# Swapping side chains in an antibody against a helix-turn-helix protein

The target, a helix-turn-helix protein from Paraburkholderia megapolitana: MSYQELISKALKGRSVNSVAKILGIPQPSLDRYVKGTQIPNYDVAFRMAEEAGVPPGEAFKMLADEAKRRKEEGQKPSFSRCSK

The starting antibody Fv: VH: DVQLQESGPSLVKPSQTLSLTCSVTGDSITSNVWSWIRKFPGNRLEYMGFVINSDNAYYNPSLKSRISITRDTSKNQYYLDLNSVTTEDTATYYCANYFGNYWGQGTLVTVSA VL: DIVLTQSPATLSVTPGNSVSLSCRASQSVSKFLHWYQQKSHESPRLLIKYASQSVSGIPSRFSGSGSGTDFTLSINSVETEDFGMYFCQQLLGDISTFGGGTKLEIK

The site was largely helical. Heavy-chain loops covered the target's Tyr42, Asp43, Phe46 and Phe60, while light-chain loops met Pro55, Gly57, Glu58 and Lys61. Below, antibody residues carry a chain label, target residues carry none, and numbering is sequential along each chain.

All structures and binding effects were computed rather than measured, and could be mistaken. Each candidate was compared with the parent, the best design up to that point.

## Heavy-chain I52H, light-chain Q53T

Heavy-chain Ile52 lay against Asp43, Phe46 and Phe60; light-chain Gln53 grazed Lys61. The short version for this pair: likely far worse binding. No reliable pose emerged. Polar histidine may have suited the aromatic patch poorly.

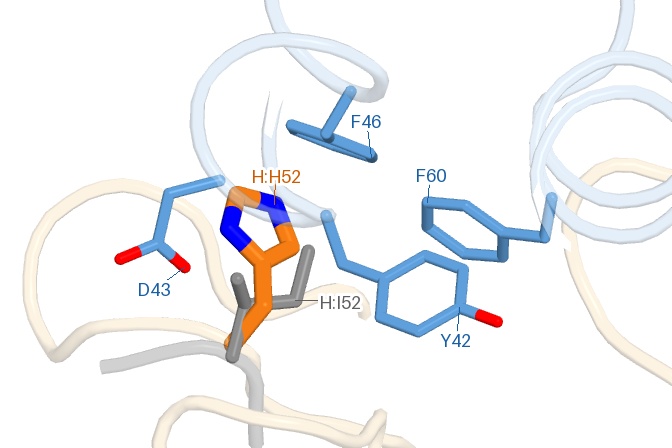
Heavy-chain I52H beside Tyr42, Asp43, Phe46 and Phe60, with the old side chain gray, the new one orange and target residues blue. Here and below, any dashes link polar atoms that lie close in one sampled model; the text counts only contacts that most of the models share.

## Heavy-chain F99E, light-chain Y50W

Heavy-chain Phe99 contacted Tyr42, Phe60 and Ala64; light-chain Tyr50 rested on Lys61. In this candidate, predicted binding was far weaker than in the parent. The complex could not be modelled confidently, perhaps because burying a carboxylate among nonpolar groups is costly.

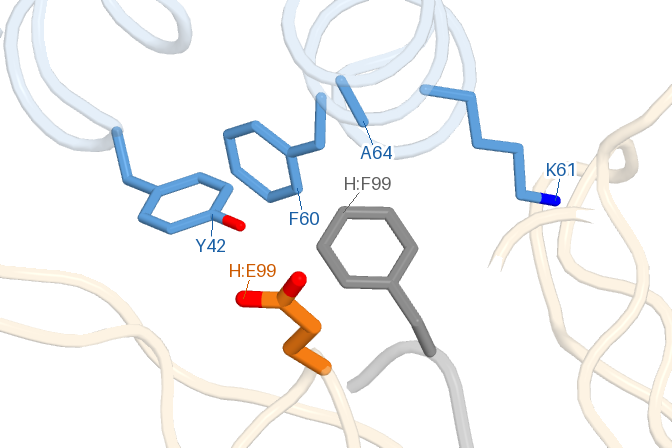
Heavy-chain F99E with Tyr42, Phe60, Lys61 and Ala64.

## Light-chain Q53N and L91Q

Light-chain Gln53 and Leu91 only brushed Lys61 and Gly57, respectively. Here is what the swaps did: they lowered predicted affinity. Light-chain Asn53 made no lasting contact, while light-chain Gln91 still brushed Gly57. The pose shifted, separating heavy-chain Phe50 from Phe60 and light-chain Phe32 from Gly57. Such faint original contacts did not explain the movement.

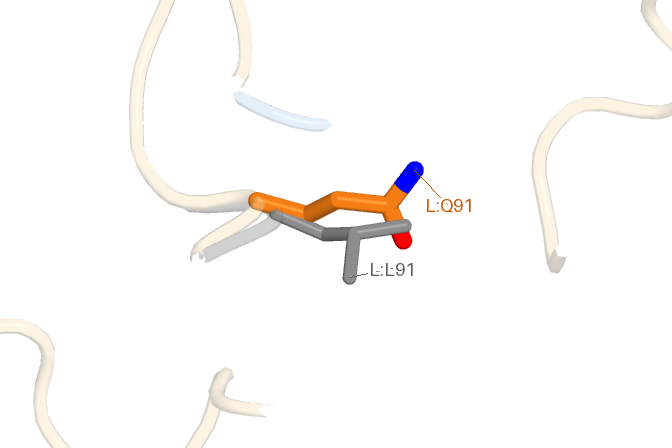
Light-chain L91Q, with the old binder laid onto the new pose and no target residue close enough to draw.

## Heavy-chain F99L, light-chain G93K

Heavy-chain Phe99 sat against Tyr42, Phe60 and Ala64; light-chain Gly93 had no regular partner. Predicted affinity fell sharply, and the pose became uncertain. Leucine may not have replaced a flat ring adequately, or the loop may have needed glycine's flexibility.

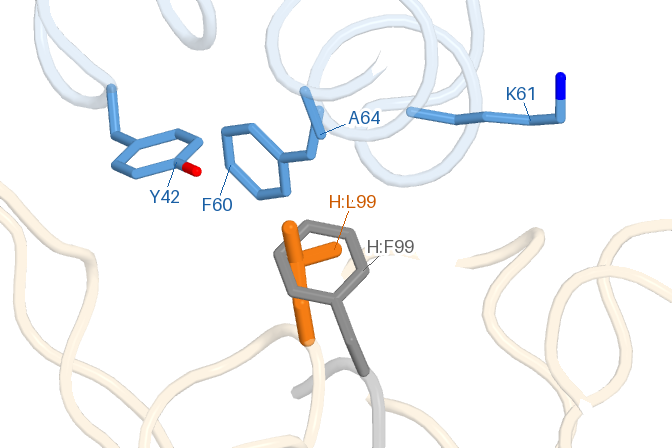
Heavy-chain F99L with Tyr42, Phe60, Lys61 and Ala64.

## Light-chain F32P and L92P

Light-chain Phe32 spanned Gly57, Glu58 and Lys61, and light-chain Leu92 met Pro55. In short, binding was likely worse. Neither proline held the target. In a shifted pose, heavy-chain Phe99 reached Lys61 and light-chain Lys31 formed a salt bridge with Glu58, apparently too little to repay the lost packing.

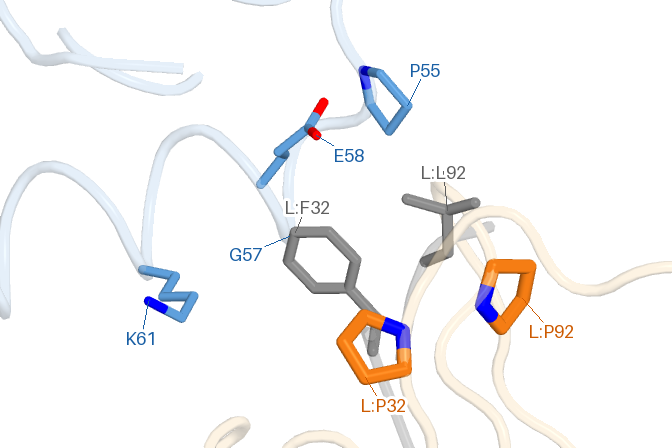
Light-chain F32P and L92P with Pro55, Gly57, Glu58 and Lys61.

## Heavy-chain Y98K, light-chain G93R

Heavy-chain Tyr98 covered Gly57 and Phe60; light-chain Gly93 had no stable contact. This candidate was predicted to bind far more weakly than the parent, with no dependable pose. A target glycine leaves room for a ring to lie close, which lysine probably could not mimic. Replacing the light-chain glycine was again a possible cause.

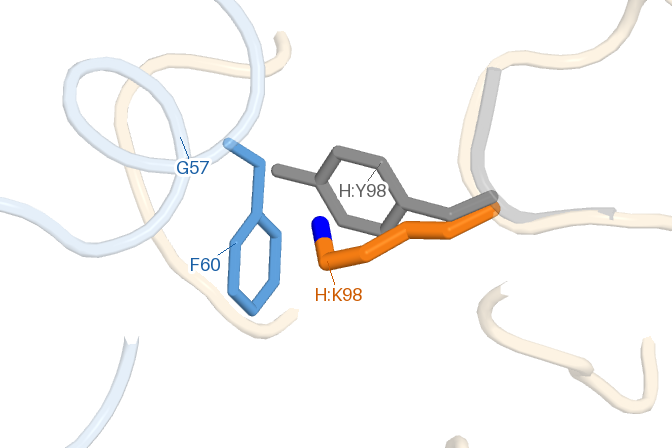
Heavy-chain Y98K with Gly57 and Phe60, the candidate laid onto the parent's pose.

## Light-chain Y50F and L92Y

Light-chain Tyr50 leaned on Lys61, and light-chain Leu92 on Pro55. The effect of these swaps was to reduce predicted affinity. The antibody moved, bringing light-chain Phe50 to Tyr42 and Phe60, and light-chain Tyr92 to Lys61. Heavy-chain Ile52 lost Phe60, and heavy-chain Phe99 lost Tyr42 and Ala64, so the new contacts seemingly displaced better ones.

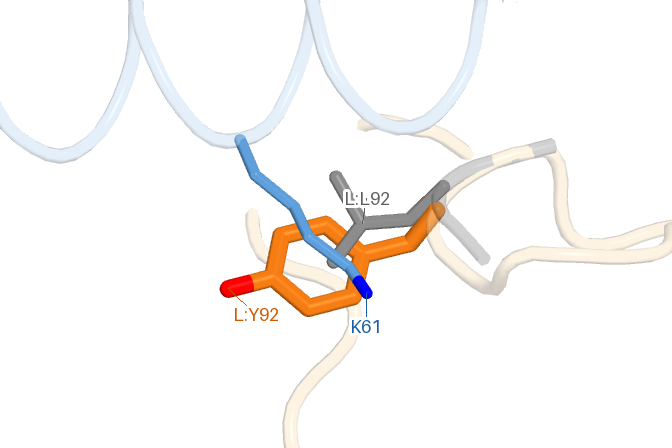
Light-chain L92Y with Lys61, the old binder laid onto the new pose.

## Heavy-chain F50R and Y58W

Both heavy-chain Phe50 and Tyr58 touched Phe46, and the former also reached Phe60. Predicted affinity dropped steeply. No convincing complex was found; charge against the aromatic patch or tryptophan's bulk could have been responsible.

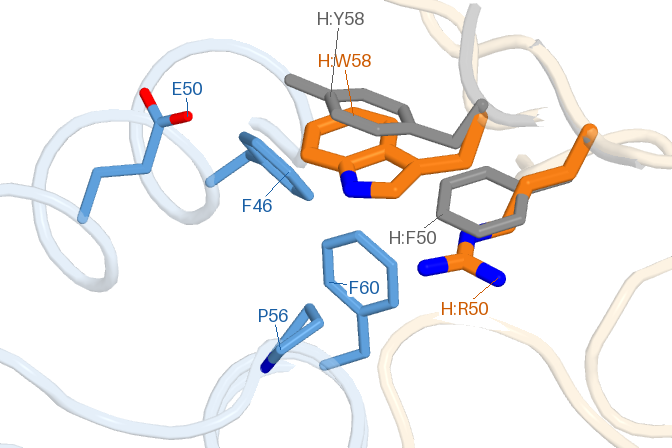
Heavy-chain F50R and Y58W with Phe46, Glu50, Pro56 and Phe60, the candidate laid onto the parent's pose.

## Heavy-chain N56S, light-chain D94S

Heavy-chain Asn56 had no consistent contact, and light-chain Asp94 skimmed Pro56. The short version: likely better binding, so this candidate became the parent.

Heavy-chain Ser56 grazed Asp43, and light-chain Ser94 still skimmed Pro56. Elsewhere, light-chain Leu92 gained a backbone-to-backbone hydrogen bond with Gly57, heavy-chain Asn53 met Asn41 and heavy-chain Ser54 met Asp43, though heavy-chain Ile52 left Phe60. Smaller side chains may have let the loops settle, but neither swap was isolated.

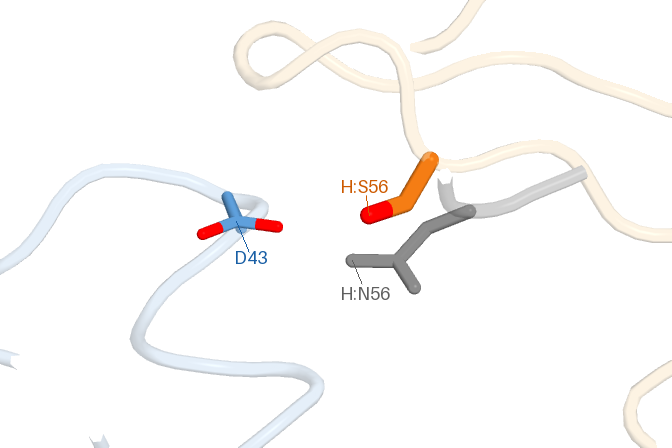
Heavy-chain N56S with Asp43.

## Heavy-chain N53D, light-chain F32Y

Heavy-chain Asn53 now rested on Asn41; light-chain Phe32 covered Gly57, Glu58 and Lys61. Modelled binding was about as strong as in the parent, which was retained.

Light-chain Tyr32 kept those partners. Heavy-chain Asp53 placed a like charge near Asp43, which heavy-chain Ser54 no longer touched. Renewed packing of heavy-chain Ile52 on Phe60 and heavy-chain Tyr98 on Gly57 may have offset the repulsion.

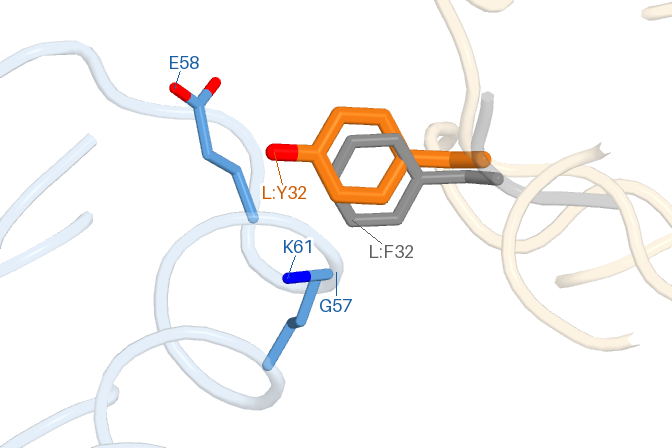
Light-chain F32Y with Gly57, Glu58 and Lys61.

## Heavy-chain I52Q, light-chain L91M

Heavy-chain Ile52 contacted Tyr42 and Asp43 in this parent; light-chain Leu91 just reached Gly57. Here is what the pair did: it greatly lowered predicted affinity. As with histidine, a polar residue at heavy-chain position 52 came with an unreliable pose, suggesting a need for hydrophobic packing there.

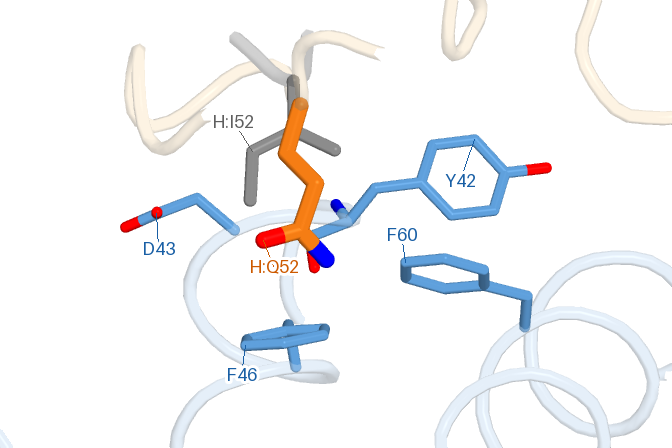
Heavy-chain I52Q with Tyr42, Asp43, Phe46 and Phe60, the candidate laid onto the parent's pose.

## Heavy-chain Y58R, light-chain F32L

Heavy-chain Tyr58 lay on Phe46, and light-chain Phe32 on Gly57, Glu58 and Lys61. Predicted affinity went up, and both swaps were carried forward.

Heavy-chain Arg58 kept Phe46 and added a salt bridge to Glu50, whereas light-chain Leu32 gave up Lys61. Heavy-chain Phe50 gained Phe46, heavy-chain Ile52 regained Phe60, and heavy-chain Asn53 traded Asn41 for a hydrogen bond to Asp43, which heavy-chain Ser54 released. Arginine plausibly helped because it can pack on a ring while pairing with an acid.

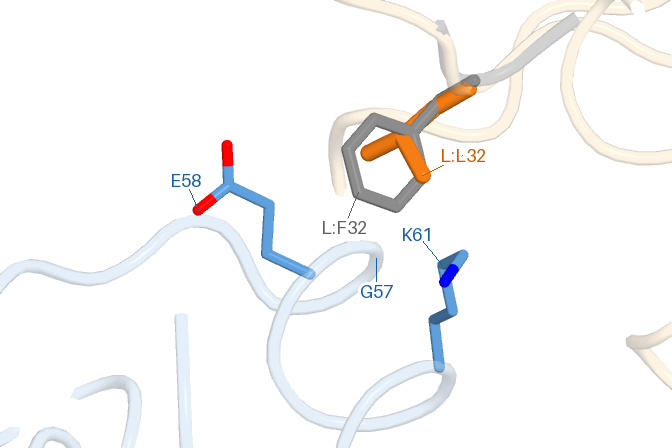
Light-chain F32L with Gly57, Glu58 and Lys61.

## Heavy-chain Y98F, light-chain L32F

Heavy-chain Tyr98 touched Phe60; light-chain Leu32 touched Gly57 and Glu58. In brief, binding was likely better, making this the new parent. Heavy-chain Phe98 covered both Gly57 and Phe60, and the restored light-chain Phe32 recovered Lys61. Either dropping the hydroxyl or regaining the ring could have improved the fit.

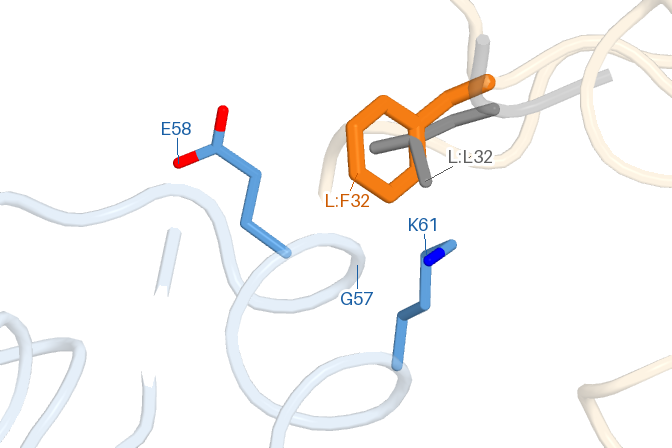
Light-chain L32F with Gly57, Glu58 and Lys61.

## Heavy-chain R58F and F99Y

Heavy-chain Arg58 engaged Phe46 and Glu50; heavy-chain Phe99 engaged Tyr42, Phe60 and Ala64. Predicted binding was much weaker than in the parent, and no trustworthy pose remained. Phenylalanine could not supply the salt bridge, and tyrosine's hydroxyl may have crowded a snug nonpolar site.

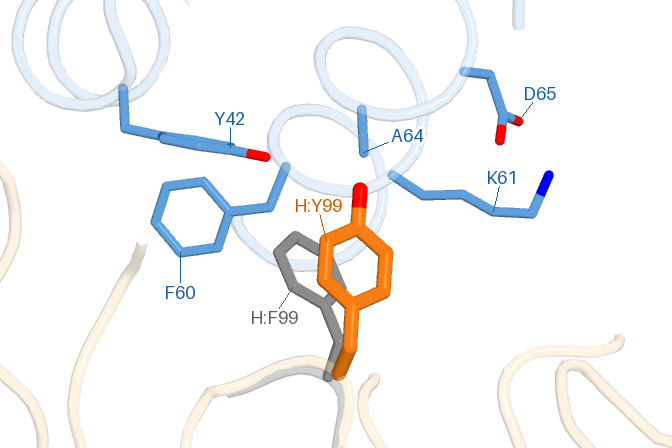
Heavy-chain F99Y with Tyr42, Phe60, Lys61, Ala64 and Asp65, the candidate laid onto the parent's pose.

## Heavy-chain N53G, light-chain L91D

Heavy-chain Asn53 hydrogen-bonded to Asp43, and light-chain Leu91 brushed Gly57. These swaps left predicted affinity roughly unchanged, and the parent stayed. Each new residue only grazed the same partner, and light-chain Leu92 lost its backbone bond to Gly57. Both hydrogen bonds thus seemed dispensable, perhaps because water could replace them.

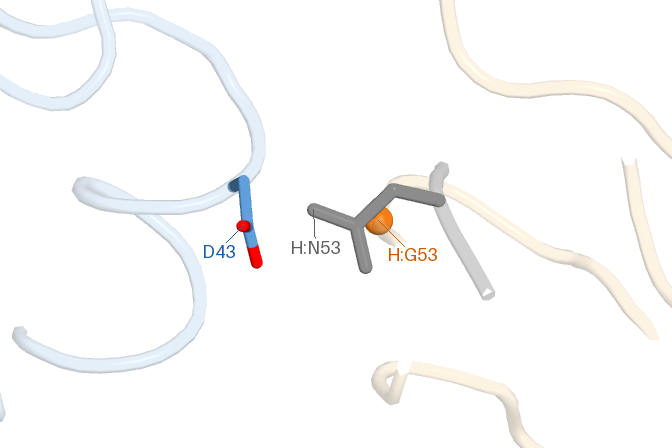
Heavy-chain N53G with Asp43.

## Heavy-chain F50L and I52F

Heavy-chain Phe50 and Ile52 shared Phe46 and Phe60, the latter also touching Tyr42 and Asp43. Predicted affinity stayed about level, so neither swap was adopted.

Heavy-chain Leu50 lost steady contact, but heavy-chain Phe52 kept all of isoleucine's partners, consistent with a hydrophobic requirement there. Light-chain Ser94 settled on Pro56, while heavy-chain Val33 left Phe60 and heavy-chain Ser56 left Phe46.

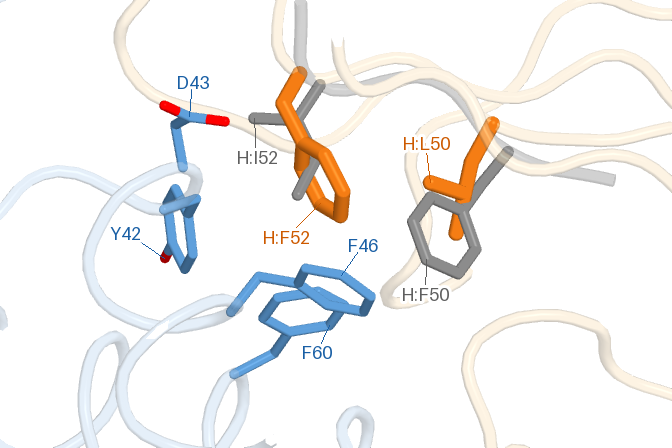
Heavy-chain I52F and F50L with Tyr42, Asp43, Phe46 and Phe60.

## Heavy-chain F50L and S56N

Heavy-chain Phe50 contacted Phe46 and Phe60; heavy-chain Ser56 by now hydrogen-bonded to Asp43 and touched Phe46. The short version: likely no real change, and the parent stood.

Heavy-chain Asn56 preserved both interactions, heavy-chain Leu50 grazed Phe60, and light-chain Ser94 again settled on Pro56. Apparently heavy-chain position 50 did not need a ring, and heavy-chain position 56 accepted either small hydrogen-bond donor.

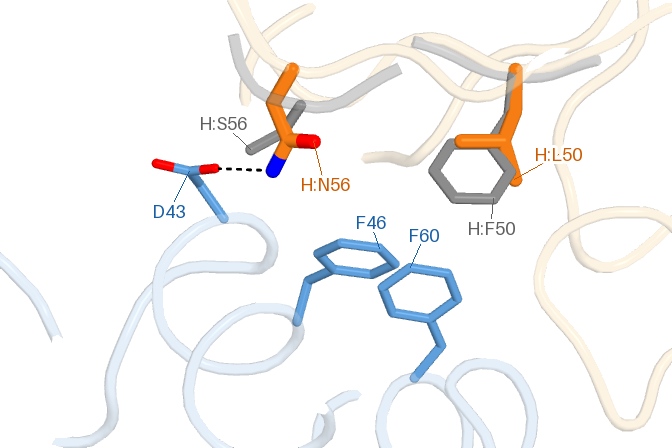
Heavy-chain S56N and F50L with Asp43, Phe46 and Phe60.

## Heavy-chain R58S, light-chain F32V

Heavy-chain Arg58 held Phe46 and Glu50; light-chain Phe32 spanned Gly57, Glu58 and Lys61. This candidate's computed binding was far weaker than the parent's.

Heavy-chain Ser58 made no lasting contact, and light-chain Val32 kept only Lys61. Light-chain Leu92 lost Pro55 and its bond to Gly57, though heavy-chain Phe50 gained Pro56. Both replacements were probably too short to cover the original surfaces.

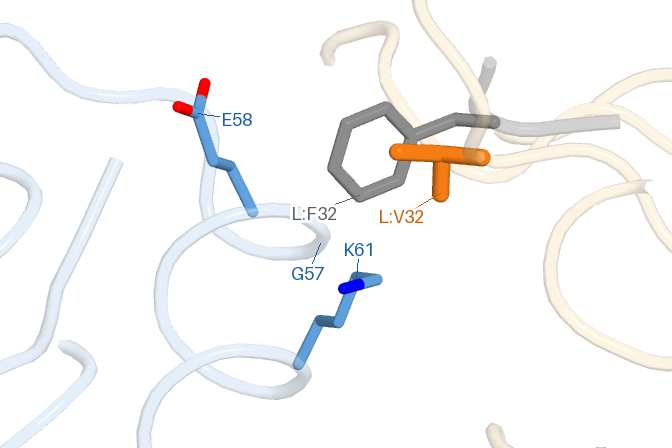
Light-chain F32V with Gly57, Glu58 and Lys61.

## The resulting design

The best design overall came from the heavy-chain Y98F, light-chain L32F candidate: VH: DVQLQESGPSLVKPSQTLSLTCSVTGDSITSNVWSWIRKFPGNRLEYMGFVINSDSARYNPSLKSRISITRDTSKNQYYLDLNSVTTEDTATYYCANFFGNYWGQGTLVTVSA VL: DIVLTQSPATLSVTPGNSVSLSCRASQSVSKFLHWYQQKSHESPRLLIKYASQSVSGIPSRFSGSGSGTDFTLSINSVETEDFGMYFCQQLLGSISTFGGGTKLEIK

It differed from the start by heavy-chain N56S, Y58R and Y98F and light-chain D94S. It was predicted to bind far better, with a confidently modelled interface.

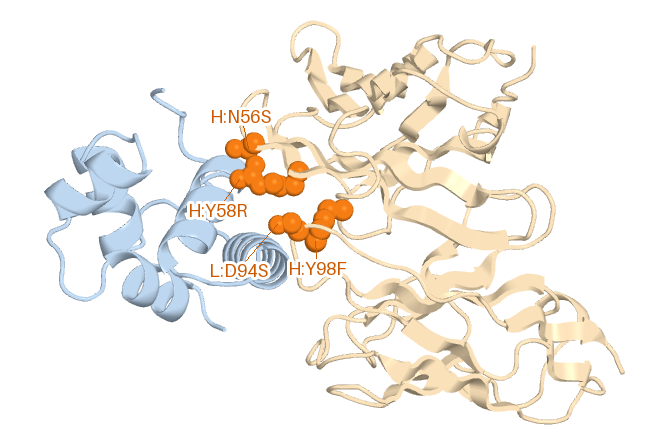
The final complex, with the target pale blue, the binder pale orange and side chains that differ from the start as orange spheres.

## What the predictions favored

Swaps came in pairs, so individual preferences remained inferences. The predictions favored hydrophobic cover for Tyr42, Phe46 and Phe60, supplied by heavy-chain Val33, Phe50, Ile52, Phe98 and Phe99. Heavy-chain position 50 tolerated leucine, and heavy-chain position 52 phenylalanine, but every candidate replacing heavy-chain Phe99 fared far worse.

Around that core, they favored heavy-chain Arg58 reaching across Phe46 to Glu50, and serine or asparagine at heavy-chain position 56 beside Asp43. Light-chain Phe32 or Tyr32 suited the surface of Gly57, Glu58 and Lys61, supported by light-chain Tyr50 on Lys61 and light-chain Leu92 on Pro55.

They argued against polar or charged residues in the aromatic core, prolines at the light-chain contacts, long basic residues replacing light-chain Gly93, and short side chains at heavy-chain position 58 and light-chain position 32.